Client: My target is a bacterial DUF433 domain-containing protein: MSQTSVEYVCRTDAGGWRISGTRVSLDSVIYAYWEGKSPEAIVEEFPALMPEQVYGTVAFYLRHRSEIDRYLQEQETRWNQLRQASEAQHGPLLDRLRAARKPKSAEEHP
The starting design is a 66-residue minibinder: SEFREFFLDVYKQFELAIALGNQRMAKKIAEEYIDDLELVIDELKEQGEDEELIKKAEEAIKLMKQ
How does it sit?

Consultant: Every structure and binding effect here is a computed estimate, with nothing measured. The binder lays two helices against the target. On the first, Phe3 and Phe6 cover a patch around target Leu93, while Asp9 and Gln13 hydrogen-bond to target Ser86. Binder Leu16, Met25 and Ile29 gather around target Trp79. The connecting loop bonds to target Ser25 and Asp27, and the second helix's Asp35 and Asp36 pair with target Arg101 and Arg98.

Client: Each trial is compared with the best design so far, the incumbent. Do Asp9Asn, Leu16Gln and Glu32Asp together damage the interface?

Consultant: Yes, binding likely suffers. Asn9 keeps the hydrogen bond to target Ser86 but loses Asp9's bond to target His90. Polar Gln16 only grazes target Trp79, where leucine rested firmly, and the shorter Asp32 hardly reaches target Arg83. Any of these losses could be responsible.

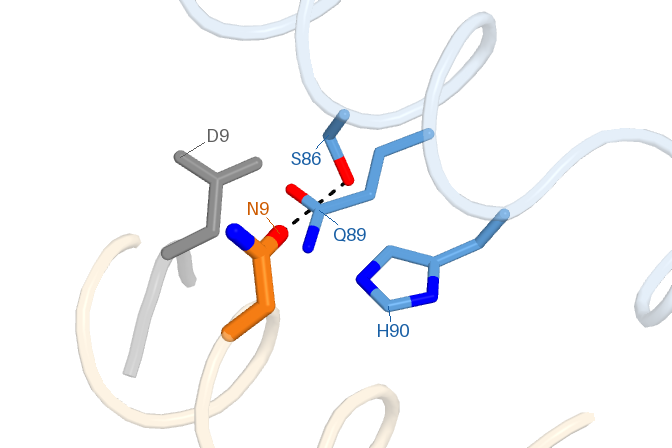
Asp9Asn near target Ser86, Gln89 and His90, with the old side chain gray, the new one orange and target residues blue. The close-ups each come from a single predicted structure, whose polar contacts are dashed; the text counts only contacts that most of the models share.

Client: What happens to binding with Asp9Glu, Gln13His and Arg24Met?

Consultant: It is predicted to get much weaker, with no reliable placement of the binder. In the incumbent, Asp9 bonds to target Ser86 and His90, Gln13 to the same serine, and Arg24 leans on target Tyr31. Reshaping both of the serine's partners may break that network, but I can't separate the swaps.

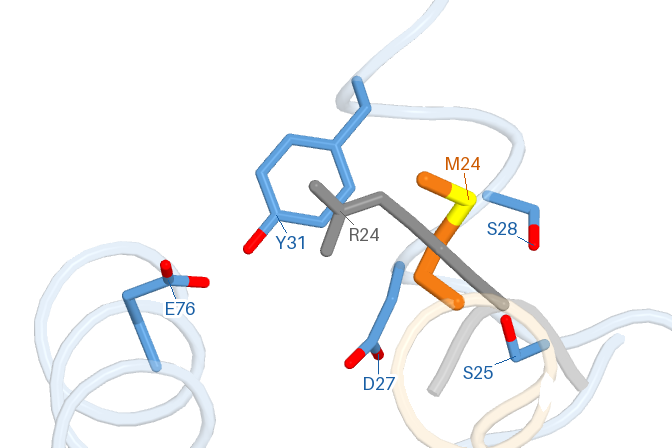
Arg24Met with target Ser25, Asp27, Ser28, Tyr31 and Glu76.

Client: Does Arg24His alone enhance binding?

Consultant: No, predicted binding is about unaltered. His24 keeps arginine's contact with target Tyr31, adds one with target Asp27, and bonds through its backbone to target Ser28. Binder Gln23 and Lys27 also gain polar contacts, without evident benefit. Arg24 stays, though it seems replaceable.

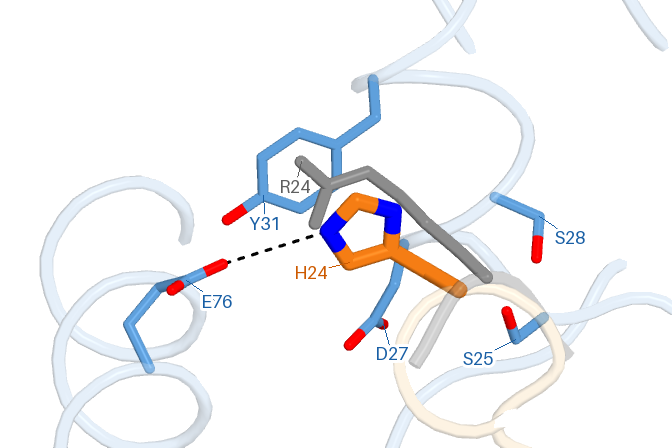
Arg24His with target Ser25, Asp27, Ser28, Tyr31 and Glu76.

Client: Do Met25Gln, Ile29Thr and Asp35Pro strengthen binding?

Consultant: Yes, they strengthen predicted binding, and this becomes the incumbent. Met25 and Ile29 offered target Trp79 only nonpolar contact. Gln25 still lies against that ring but also hydrogen-bonds to target Glu76 and Arg83, while Thr29 trades the ring for a bond to that arginine. Pro35 gives up the salt bridge to target Arg101. Polar groups may suit the charged residues around the tryptophan, but the credit belongs to the set.

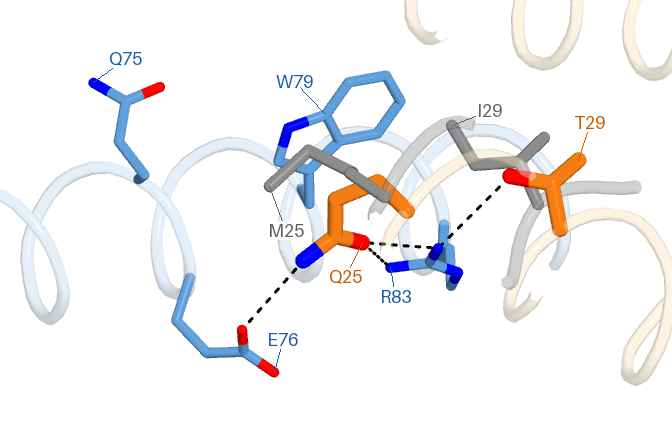
Met25Gln and Ile29Thr with target Gln75, Glu76, Trp79 and Arg83.

Client: Before I put Leu16Met on the order sheet, does it hurt binding?

Consultant: No, it's predicted to be essentially neutral. Methionine rests on target Trp79 as leucine does, so either greasy side chain seems to serve. Binder Thr29 loses its bond to target Arg83 at no apparent cost. We keep leucine.

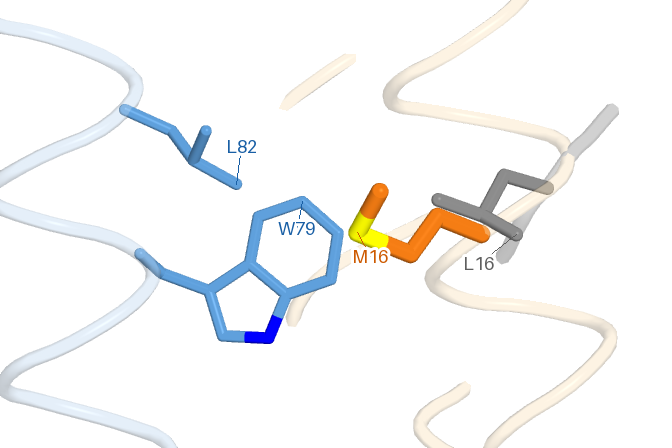
Leu16Met beside target Trp79 and Leu82.

Client: Can you tell me whether Ala19Trp damages the interface?

Consultant: No, binding likely holds. Ala19 just brushes target Arg18. Trp19 bonds to it through the backbone, and the big ring finds no steady packing. Elsewhere, binder Tyr33 regains a bond to target Glu87 while binder Thr29 loses its bond to target Arg83. Alanine stays.

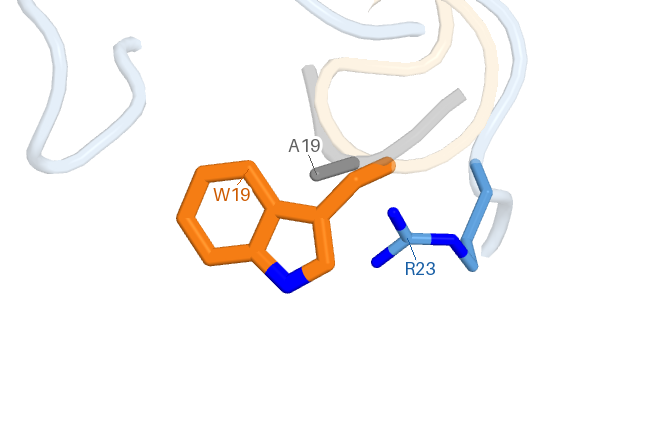
Ala19Trp near target Arg23.

Client: What happens if we go with Glu2Trp, Glu31Tyr and Asp42Tyr?

Consultant: Predicted binding drops sharply, and no convincing complex emerges. Glu2 had touched target Leu93 and formed a salt bridge with target Arg96. Glu31 had no stable partner, and Asp42 only skimmed target Arg101. Replacing acids with bulky aromatics could weaken attraction to this arginine-rich helix or crowd it, but the contacts identify no culprit.

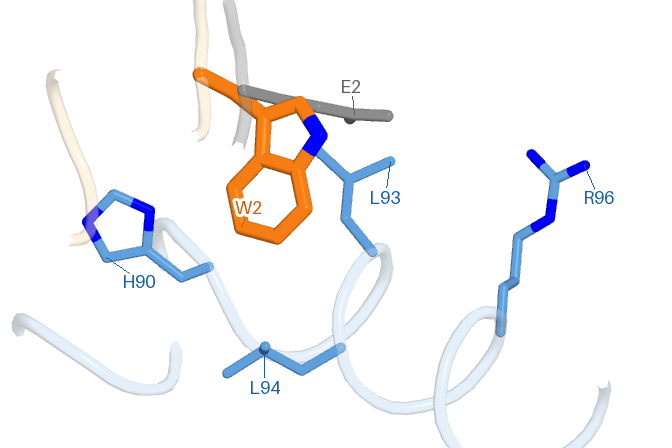
Glu2Trp with target His90, Leu93, Leu94 and Arg96.

Client: Does the variant with Asp9Ser and Asp42Tyr enhance binding?

Consultant: No, it reduces predicted binding. Ser9 still bonds to target Ser86 but loses both the bond and the packing against target His90. Tyr42 drops aspartate's faint contact with target Arg101, and a restored bond from binder Tyr33 to target Glu87 doesn't compensate. Asn9 also lost the histidine bond, so I suspect it matters, though neither swap came alone.

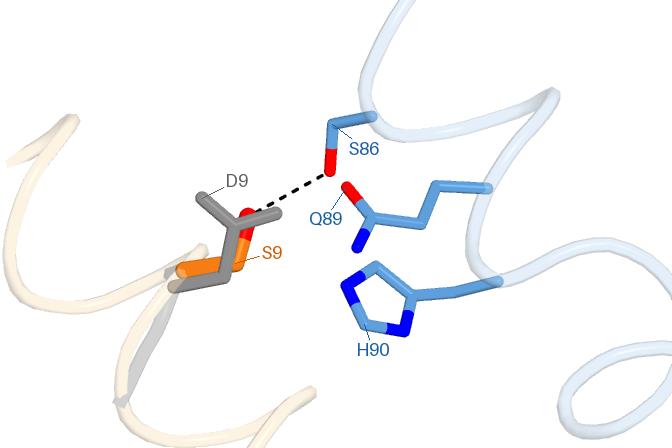
Asp9Ser with target Ser86, Gln89 and His90.

Client: Does Glu2Gln strengthen binding?

Consultant: No, modelled binding stays about the same. Glutamine keeps the contact with target Leu93 and gives up the salt bridge to target Arg96. That pairing appears dispensable, so its loss alone probably doesn't explain the collapse of the Trp2 variant. Glu2 remains.

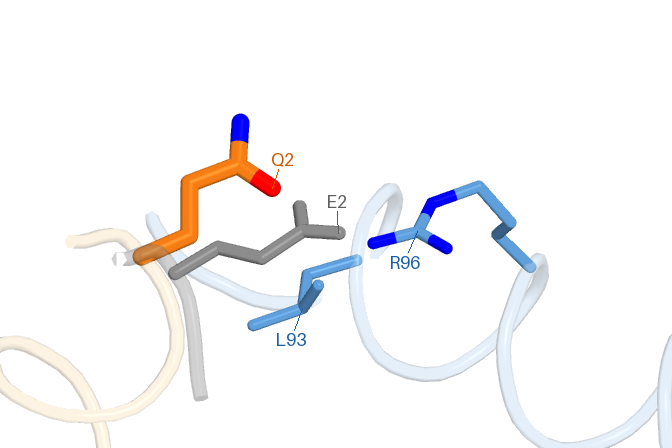
Glu2Gln beside target Leu93 and Arg96.

Client: Before I order Glu31Met with Glu46Gln, do they hurt binding?

Consultant: No, they come out essentially neutral in the prediction. Position 31 has no lasting target contact either way, and Gln46 loses a salt bridge to target Arg101. Binder Asn22 also loses its bond to target Asp27, and binder Gln25 its bonds to target Glu76 and Arg83, which cautions against leaning on any one hydrogen bond. The incumbent stands.

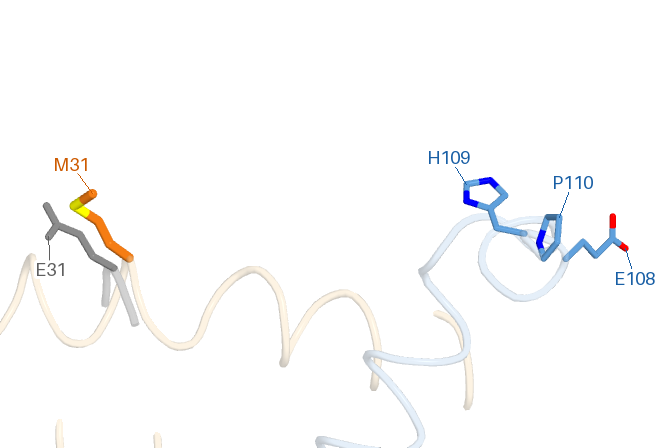
Glu31Met with target Glu108, His109 and Pro110.

Client: Would Arg24His combined with Tyr33Phe damage the interface?

Consultant: No, it likely benefits binding, and both swaps carry forward. His24 stays against target Tyr31 and replaces arginine's salt bridge to target Glu76 with a hydrogen bond. Tyr33 only grazed target Arg83, Ser86 and Glu87, whereas Phe33 settles against them, although binder Asp36 now lies near the like-charged target Glu87. Losing the hydroxyl may let the ring seat better. His24 was neutral earlier, which points toward Phe33, but that was on a different incumbent.

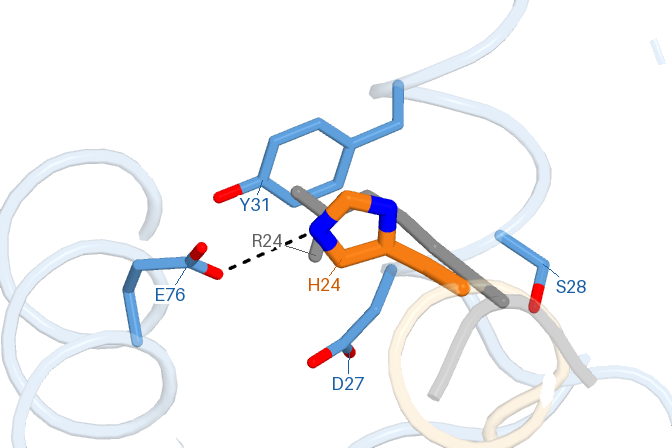
Arg24His with target Asp27, Ser28, Tyr31 and Glu76.

Client: What happens to binding with Gln23Tyr?

Consultant: It is predicted to improve, giving a new incumbent. Gln23 already touched target Phe46 and bonded through its backbone to target Ser28. Tyr23 keeps both and also presses against that serine. This swap comes alone, so it earns the credit, probably because a broad aromatic ring fills the spot beside the phenylalanine better than a flexible amide.

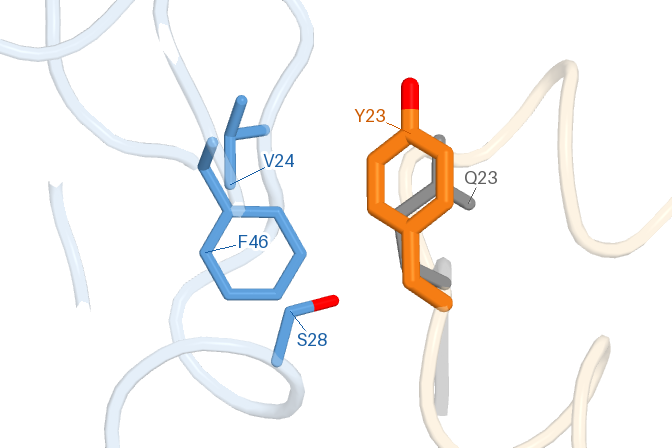
Gln23Tyr with target Val24, Ser28 and Phe46.

Client: Do Leu20Glu and Lys27Arg enhance binding?

Consultant: No, computed binding is roughly unaltered. Leu20 lightly touched target residues including Ala14 and Trp79, while Glu20 forms a salt bridge with target Arg78. Lys27 had no regular partner; Arg27 pairs with target Glu35 and Glu45 but approaches the positive target Lys37. Binder Glu43 also slips off target Leu97. Salt bridges may gain little where water competes for the charges. Neither swap is kept.

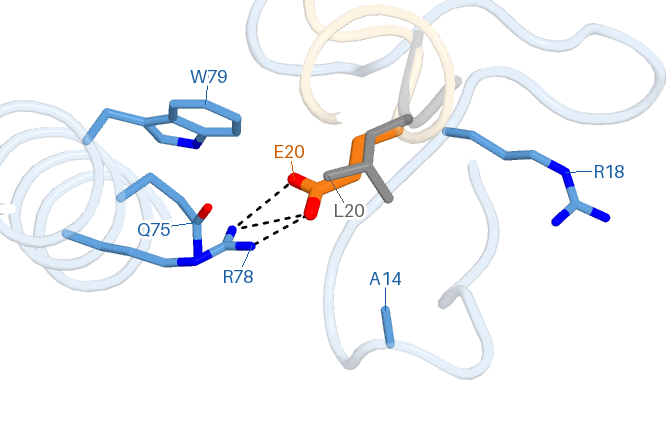
Leu20Glu with target Ala14, Arg18, Gln75, Arg78 and Trp79.

Client: Do Leu16Ile and Lys28Arg strengthen binding?

Consultant: No, binding is expected to stay about the same. Isoleucine is another nonpolar partner for target Trp79. Arg28 keeps lysine's salt bridge to target Glu76 and adds a bond to target Asn80, but loses packing against target Arg83 while staying near its positive charge. It looks like an even trade, and the incumbent stays.

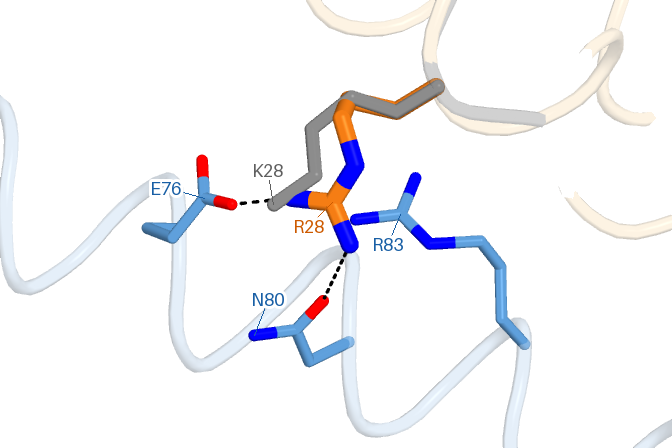
Lys28Arg with target Glu76, Asn80 and Arg83.

Client: Before Glu5Lys and Glu46Leu go on the order sheet, do they hurt binding?

Consultant: No, the predicted effect is essentially neutral, so we leave them out. Position 5 only skims target His90 with either charge. Leu46 loses the salt bridge to target Arg101, as Gln46 did, again without a visible penalty. Both positions seem peripheral.

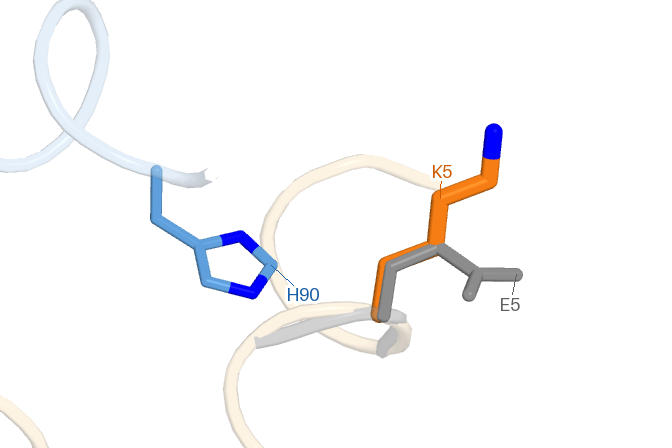
Glu5Lys near target His90.

Client: Do Phe6Glu and Glu46Met damage the interface?

Consultant: Yes, binding likely suffers badly, and the binder has no dependable predicted position. Phe6 had nestled against target His90, Leu93 and Leu94, and Glu46 paired with target Arg101. Since position 46 tolerated glutamine and leucine, I infer that the main harm comes from putting a charge on that largely hydrophobic patch. Both swaps are dropped.

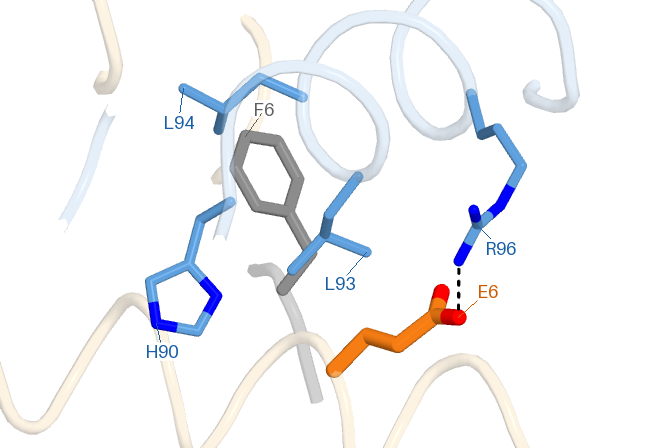
Phe6Glu with target His90, Leu93, Leu94 and Arg96.

Client: Which design comes out best overall?

Consultant: The incumbent carrying Gln23Tyr, Arg24His, Met25Gln, Ile29Thr, Tyr33Phe and Asp35Pro. It is predicted to bind far better than the start, with a confidently modelled interface. Its sequence is: SEFREFFLDVYKQFELAIALGNYHQAKKTAEEFIPDLELVIDELKEQGEDEELIKKAEEAIKLMKQ

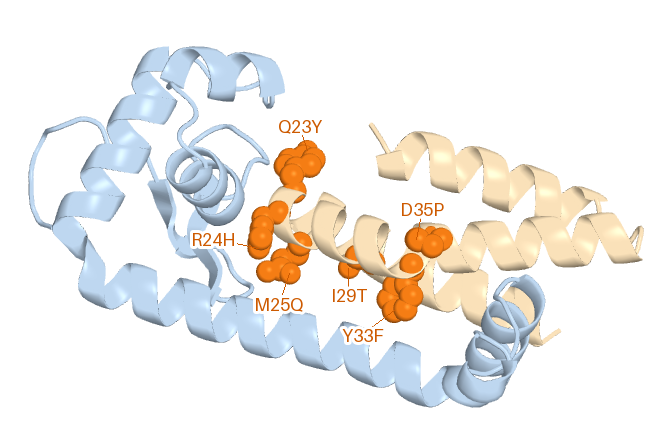
The whole final complex, with the target pale blue, the binder pale orange and side chains that differ from the start as orange spheres.

Client: So what does this target want from a binder?

Consultant: The predictions favor well-seated rings: binder Phe6 on the patch around target Leu93, Tyr23 beside target Phe46, and probably Phe33 against target Arg83, Ser86 and Glu87. Binder position 16 suits a nonpolar side chain against target Trp79, whether leucine, methionine or isoleucine.

They also favor keeping binder Asp9 and Gln13 as hydrogen-bonding partners for target Ser86, with the aspartate reaching target His90 too. Near target Glu76 and Arg83, the binder's polar His24, Gln25 and Thr29 belong to the combinations that advanced, as does Pro35 farther along, though their individual shares are unknown.

Outlying salt bridges seem to matter little, whether removed at binder positions 2 and 46 or added at 20 and 27. Avoid a charge at binder position 6, replacements for Asp9, and loading positions 2, 31 and 42 with aromatics together. Those warnings all come from combined swaps, but each accompanies weaker predicted binding.